Reshaping a minibinder against a Methanosarcinales nucleotidyltransferase domain

The starting design is a 94-residue minibinder that lays the face of its β-sheet against the target, a nucleotidyltransferase domain-containing protein from Methanosarcinales. All structures and outcomes here come from a structural model, so they are plausible predictions that no experiment has checked.

Target sequence: MPEPPAPMQDKSVKTTELEPLPKGWEVVMYLKKVIRSLEIEAYKIFIFGSRARGESTVRSDYDFLILIKEKIDFEKKREVIRAVRRRMSERLIPVDMFIISTEEFEKYRTIVGNIVYSASREGIEI

Starting binder: QNGPLAKADYINKKGNYISATVRRDVDKGKKTEYTLSLLELDENLNHKRKYIPFKSLKEAAKAFKSASKKYPPLTDEKELKKQYSNLEKLIKKQ

Folding the sequences together gives this model.
């Protein structure tokens, strides 16, 4: 019987053992808290990307799609995204975030190559 | 009309995150289904989700409320009461 290949050993990051990172669900909790503190009404929130696929590393971004019932203007959307990223980065949590309306979600969820398509297929509604 | 009607978050005995959601789903045959969705996440976001069906929104809401007797909530009390109130309003509309 062929012997299975030995697992690859990553020795490039040693210091993270001394600086504990938040648990995955703690990141989910922090995001929800930050979103609630901002003046938007999130209808649904999805985590997607490598974290949802179980393919992440300790340094992988957390990819979130925020679904809102009604469109908000571009300036408000940009302000919200920047505020979320700032608060999460204060806790060393790298976040990628997208905000779309339910109308946009239904429009783009079937379009291969769109991030909405990816989130709709692999996303974990939190 | 479909989708989440209420949400609350908890920590279970294993130290894993639980998100409880009351859902309403309208079938093609016009039969409305109510479920309690329980999402469990561990520290690495490994997940499993369980759906518990109910004959009515009232019974789904009862099950949703009972979760706070079983696990310490992560959703603060004010927000939890708001979620309960939203469900009561919907029940009254039926």
């Amino acid at each position: 019987m062929p012997e299975p290949p030995a697992p690859m050993q990553d020795k490039s990051v040693k210091t993270t053992e001394l600086e504990p990172l938040p648990k995955g669900w703690e990141v989910v909790m922090y995001l929800k808290k930050v979103i609630r503190s901002l003046e938007i009404e999130a209808y649904k929130i999805f985590i997607f990307g490598s974290r949802a696929r179980g393919e992440s590393t300790v340094r992988s971004d957390y990819d979130f799609l925020i679904l809102i019932k009604e469109k908000i203007d571009f300036e408000k959307k940009r302000e919200v995204i920047r505020a979320v990223r700032r608060r999460m980065s204060e806790r060393l949590i790298p976040v990628d975030m997208f905000i779309i309306s339910t109308e946009e979600f239904e429009k783009y969820r079937t379009i291969v190559g769109n991030i909405v398509y990816s989130a709709s297929r692999e996303g974990i509604e939190i | 009309q479909n989708g989440p009607l209420a949400k609350a978050d908890y920590i279970n005995k294993k130290g894993n995150y639980i998100s409880a959601t009351v859902r309403r789903d309208v079938d093609k045959g016009k039969k409305t289904e109510y479920t309690l969705s329980l999402l469990e996440l561990d520290e690495n976001l490994n997940h499993k989700r369980k759906y518990i069906p109910f004959k009515s929104l009232k019974e789904a809401a009862k099950a949703f409320k009972s979760a706070s007797k079983k696990y310490p909530p992560l959703t603060d009390e004010k927000e939890l009461k708001k979620q309960y109130s939203n469900l009561e309003k919907l029940i009254k509309k039926q």

Binder Tyr17 lies across Trp25, Val28 and Met29 on a target helix and hydrogen-bonds to target Lys32, which also forms a salt bridge with binder Asp9. At one end of that helix, binder Glu43 pairs its backbone with target Gly24; farther along, binder Glu79 meets target Arg36. Binder Leu39, His47 and Arg49 cover the target's tail, Ile124 to Ile126. Every replacement below is in the binder.

1. D42S+E43Q ranks worse than the starting design. Binder position 42 only grazes target Trp25 with either side chain. Binder Gln43 moves onto Trp25, giving up the contact with target Lys23 and the backbone hydrogen bond to target Gly24. A new bond from the backbone of binder Gly15 to Trp25 apparently does not compensate.

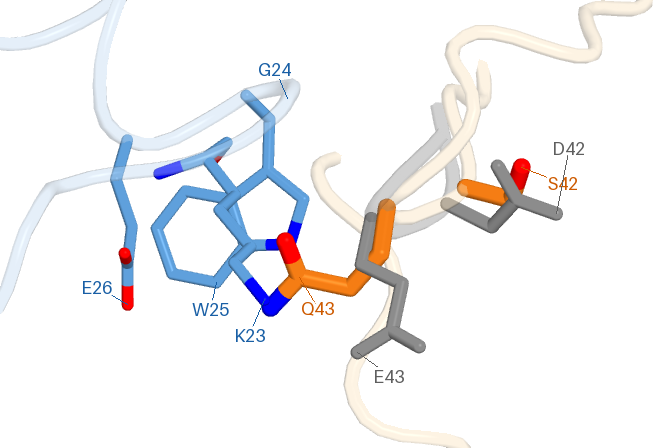
E43Q and D42S beside target Lys23, Gly24 and Trp25, with old side chains in gray, new ones in orange and target residues in blue. Each close-up shows one of several predicted models, with close polar atoms joined by dashes; some don't hold up in repeat predictions, and the text doesn't count them.

2. E43Y+L74M underperforms the start in silico. Binder Tyr43 keeps the contacts with target Lys23 and Gly24, and binder Met74 rests on target Met29 as leucine does. The variant even adds contacts elsewhere, with target Trp25 and Arg51, so the interface offers no clear reason for the drop.

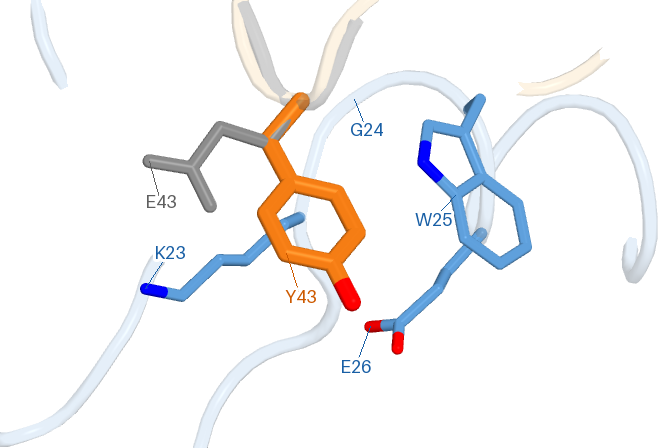
E43Y next to target Lys23, Gly24, Trp25 and Glu26.

3. L45Y+H47L is predicted to be strongly deleterious. In the starting binder, Leu45 sits against target Gly24 and Tyr62, and His47 against target Ile124. The variant cannot be placed reliably on the target. Tyrosine may be too bulky for the space leucine fills, though losing the histidine could matter too.

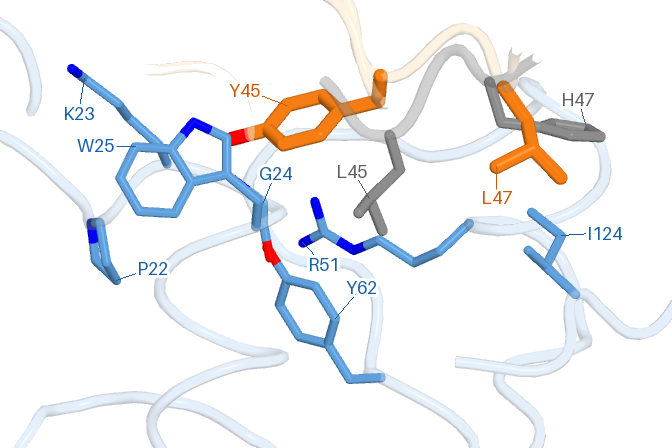
L45Y and H47L overlaid on the earlier design's pose, near target Gly24, Arg51, Tyr62 and Ile124.

4. L45V+H47S ranks worse than the start. Binder Val45 touches target Gly24 and Ile47 but not Tyr62, while binder Ser47 still reaches target Ile124. Farther away, binder Asn2 and Pro4 let go of target Tyr43, and binder Lys7 loses its hydrogen bond to target Ile126. The smaller side chains may let the sheet settle differently.

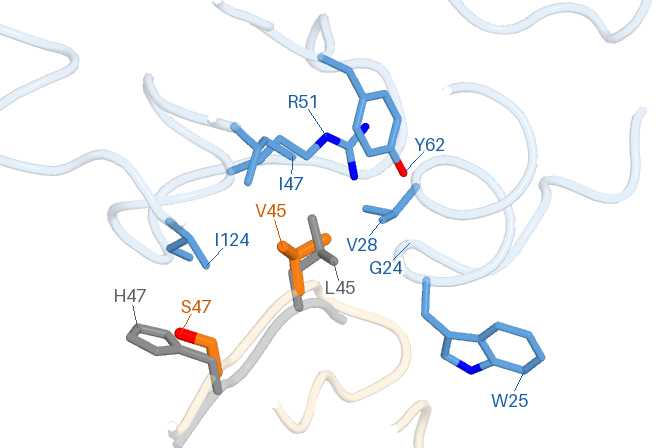
L45V and H47S among target Gly24, Ile47, Tyr62 and Ile124.

5. L41Q+E43D underperforms the start by a wide margin, with no dependable binding arrangement in the model. Binder Leu41 originally brushes target Trp25 and Val28, and a polar glutamine may suit that greasy surface poorly. This round alone cannot separate that effect from the shortening of binder Glu43.

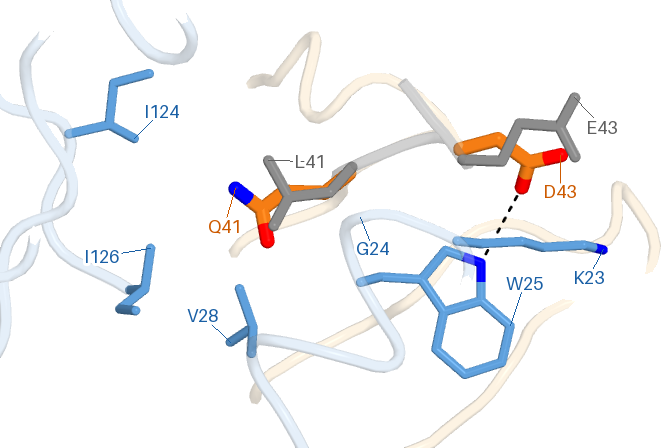
E43D and L41Q with target Lys23, Gly24, Trp25 and Val28.

6. I11M+L39V is predicted to be deleterious. Binder Met11 preserves the contact with target Trp25, but binder Val39 only skims the tail, where leucine presses against target Ile124 and Ile126. Binder Arg49 also shifts its hydrogen bond from the backbone of target Glu125 to that of Gly123. Thinner hydrophobic cover on the tail is a plausible cause.

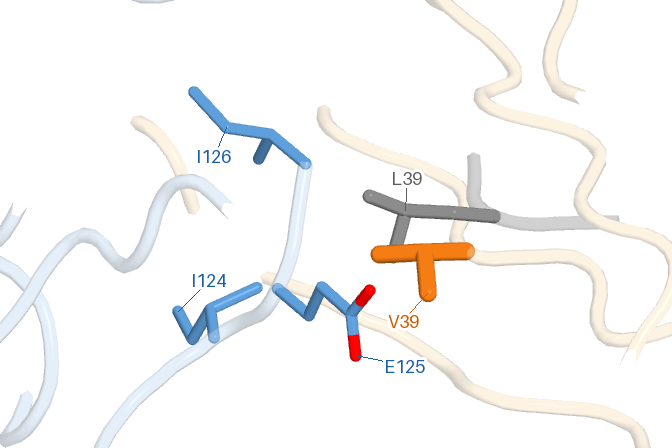
L39V facing target Ile124, Glu125 and Ile126.

7. Y17F+E79K ranks far worse than the start, and its placement on the target is uncertain. Phenylalanine lacks the hydroxyl that binder Tyr17 offers to target Lys32, while lysine at binder position 79 would bring a positive charge toward target Arg36. Either could be costly on this basic stretch of helix.

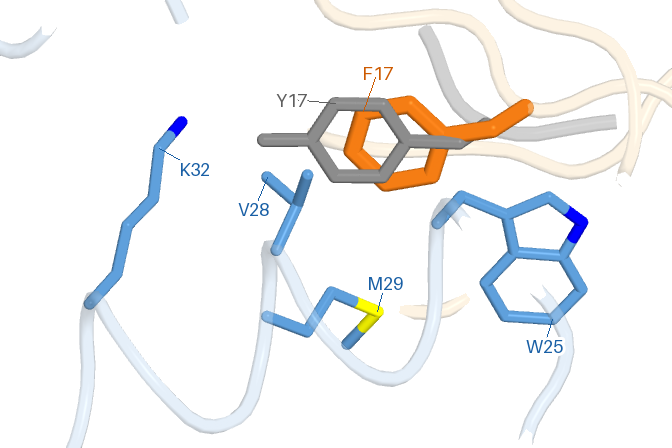
Y17F with target Trp25, Val28, Met29 and Lys32.

8. I11M+E43D outperforms the start in silico and becomes the best design so far. Binder Met11 stays on target Trp25. Binder Asp43 retains the contacts with target Lys23 and Gly24 and adds a hydrogen bond to Trp25, whose indole NH is a natural partner for a carboxylate. Binder Glu79 also gains a salt bridge to target Arg36. Neither replacement is isolated, but their success together casts suspicion on L41Q and L39V in rounds 5 and 6.

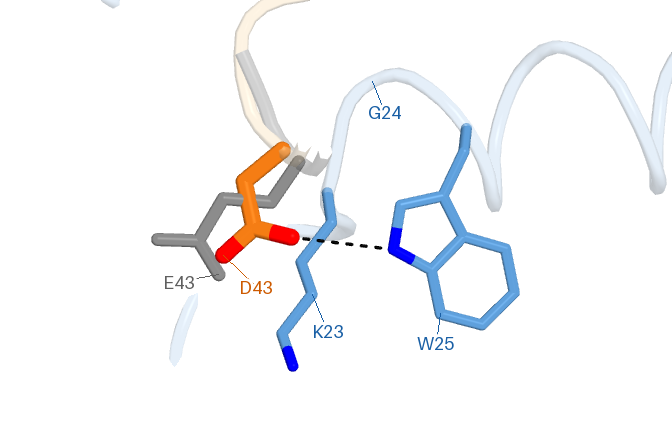
E43D beside target Lys23, Gly24 and Trp25.

9. Y17M+D42M is predicted to be strongly deleterious relative to the new best. Binder Met17 still touches target Trp25 and Met29, but misses Val28 and makes no hydrogen bond to Lys32. The links from binder Ser19 to Lys32 and from binder Glu79 to target Arg36, a hydrogen bond and a salt bridge, also go. Binder Met42 remains marginal to the interface, making the missing tyrosine the likelier cause.

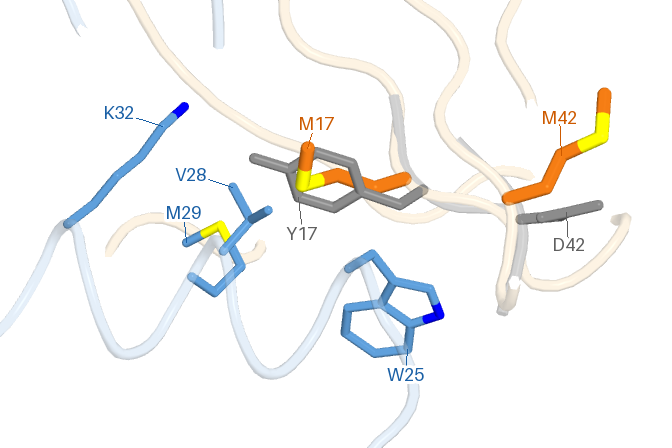
Y17M and D42M near target Trp25, Val28, Met29 and Lys32.

10. M11L+D42I ranks far worse than the best design so far. Binder Leu11 still meets target Trp25, and binder Ile42 has no lasting contact. Its neighbor Asp43 comes away from target Lys23 and Gly24, and binder Ser19 loses its bond to target Lys32. Aspartate often stabilizes turns, so binder Asp42 may help shape the adjoining loop.

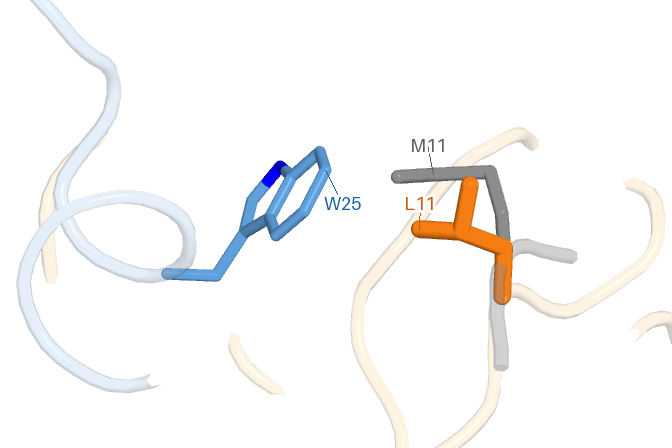
M11L against target Trp25.

11. K7N+D43E is predicted to be beneficial, and both replacements are carried forward. Binder Lys7, by now only grazing target Ile126, gives way to an asparagine that hydrogen-bonds to target Lys32 and Arg36. A neutral amide should suit these cations better than another positive charge. Binder Ser19 gains a bond to the backbone of target Ile126, while binder Glu43 forgoes the one to target Trp25. The contacts point toward Asn7 without isolating it.

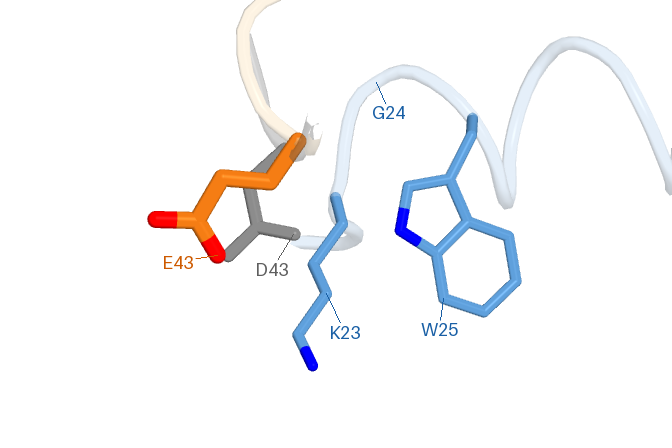
D43E alongside target Lys23, Gly24 and Trp25.

12. L74Y+E79M underperforms the best design so far. Binder Tyr74 reaches target Trp25 as well as Met29. Binder Met79 still lies along target Arg36 but cannot form glutamate's salt bridge, a loss that may outweigh the added aromatic contact.

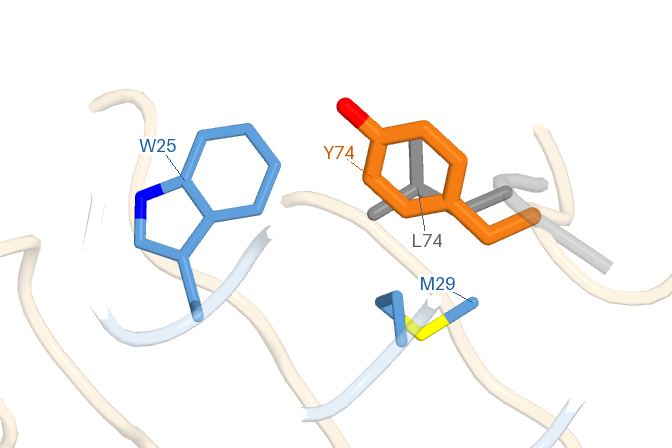
L74Y beside target Trp25 and Met29.

13. N7Y+L41G ranks far worse, and the model finds no trustworthy fit to the target. The binder loses both the Asn7 amide that engages target Lys32 and Arg36 and the Leu41 side chain now resting on target Val28. Glycine also tends to destabilize strands, so the sheet itself may suffer.

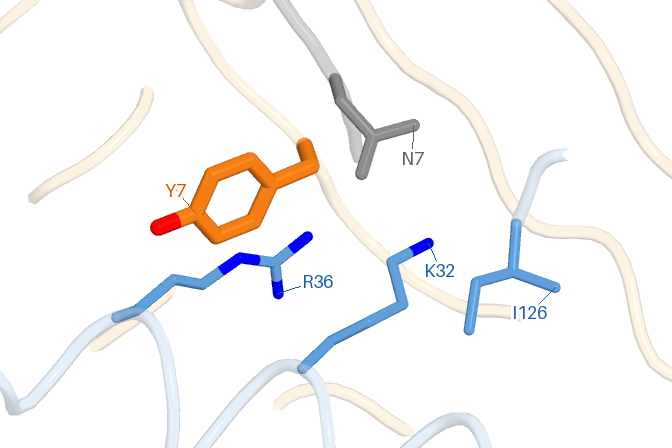
N7Y near target Lys32, Arg36 and Ile126.

14. E43D+Y51E outperforms the round 11 design in silico and takes its place. Binder Asp43 restores the hydrogen bond to target Trp25, whereas binder position 51 has no consistent contact before or after. Binder Arg23 gains contacts with target Tyr43 and Lys44, and binder Asn2 switches from target Tyr43 to Lys69. Binder Pro4 leaves target Lys44, and binder Ser19 loses its bond to target Ile126. The Trp25 bond may help, but an indirect effect of Glu51 is also possible.

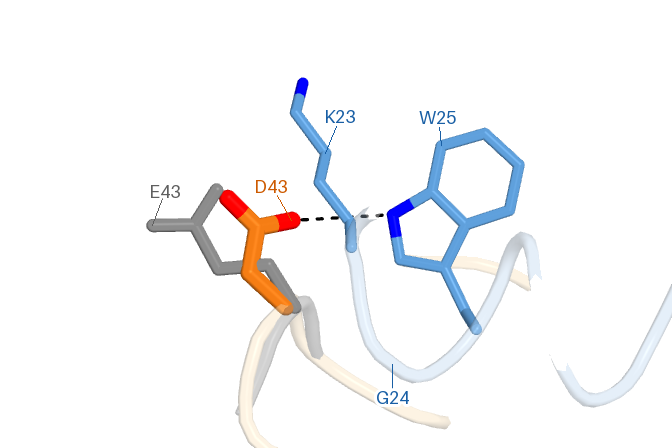
E43D with target Lys23, Gly24 and Trp25.

15. N2S+D43A is predicted to be neutral, so the best design so far stands. Binder Ser2 keeps the backbone bond to target Lys69, and binder Ala43 still touches target Lys23 and pairs with Gly24. Main-chain bonds can survive a change of side chain. The hydrogen bond to target Trp25 disappears without a net penalty, which suggests it is dispensable.

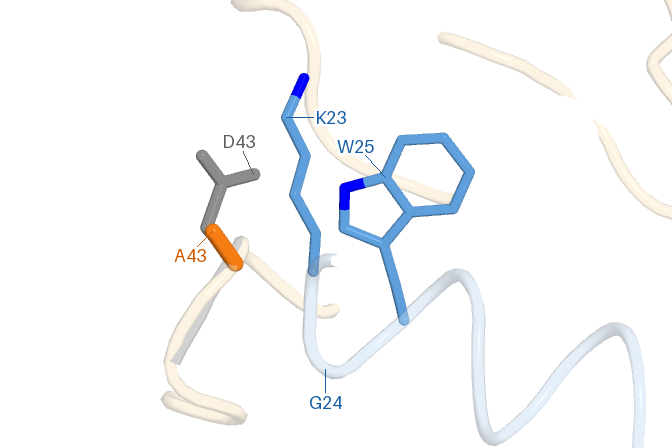
D43A next to target Lys23, Gly24 and Trp25.

16. D9Q+E79Q is predicted to be strongly deleterious and is not kept. With the acids replaced by amides, the salt bridges to target Lys32 and Arg36 vanish, and the glutamines hardly reach the helix. Binder Asn7 also loses its bond to Lys32. Negative charge seems important here, although the share of each position is unknown.

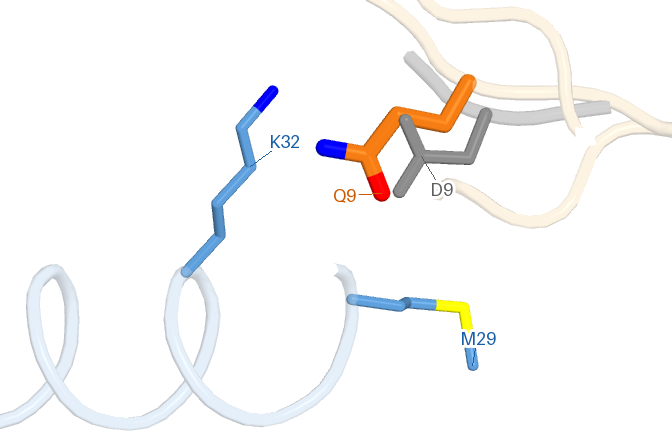
D9Q facing target Met29 and Lys32.

The best design overall comes from round 14. It carries K7N+I11M+E43D+Y51E, ranks far better than the start and has a confidently predicted interface.

Final binder: QNGPLANADYMNKKGNYISATVRRDVDKGKKTEYTLSLLELDDNLNHKRKEIPFKSLKEAAKAFKSASKKYPPLTDEKELKKQYSNLEKLIKKQ

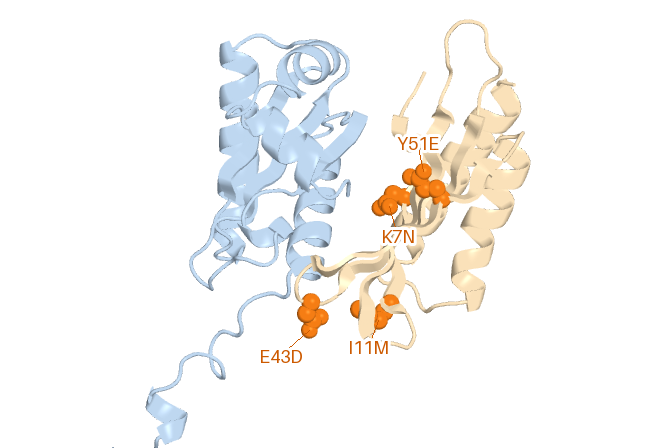
The final complex, with the target in pale blue, the binder in pale orange and side chains that differ from the start as orange spheres.

The predictions favor a binder that matches both the hydrophobic and the basic parts of the target helix. Binder Tyr17 spans the two, with its ring on target Trp25, Val28 and Met29 and its hydroxyl at Lys32. Nonpolar side chains at binder positions 11, 41 and 74 surround the hydrophobic part. Opposite target Lys32 and Arg36, the preferred pattern is acids at binder positions 9 and 79 and a small neutral hydrogen-bond acceptor at 7.

Toward the edges, the model favors keeping binder Leu39 and His47 on the target's tail and binder Leu45 beside target Gly24. Binder position 43 should hold its backbone bond to Gly24; aspartate, glutamate and alanine all appear in well-ranked designs, each with Asp42 next door. Since the replacements come in pairs, the cautions are inferences: avoid removing or reversing the acidic charges that face the helix, replacing Tyr17 or Asp42, and making the sheet's interface leucines smaller, polar or much bulkier.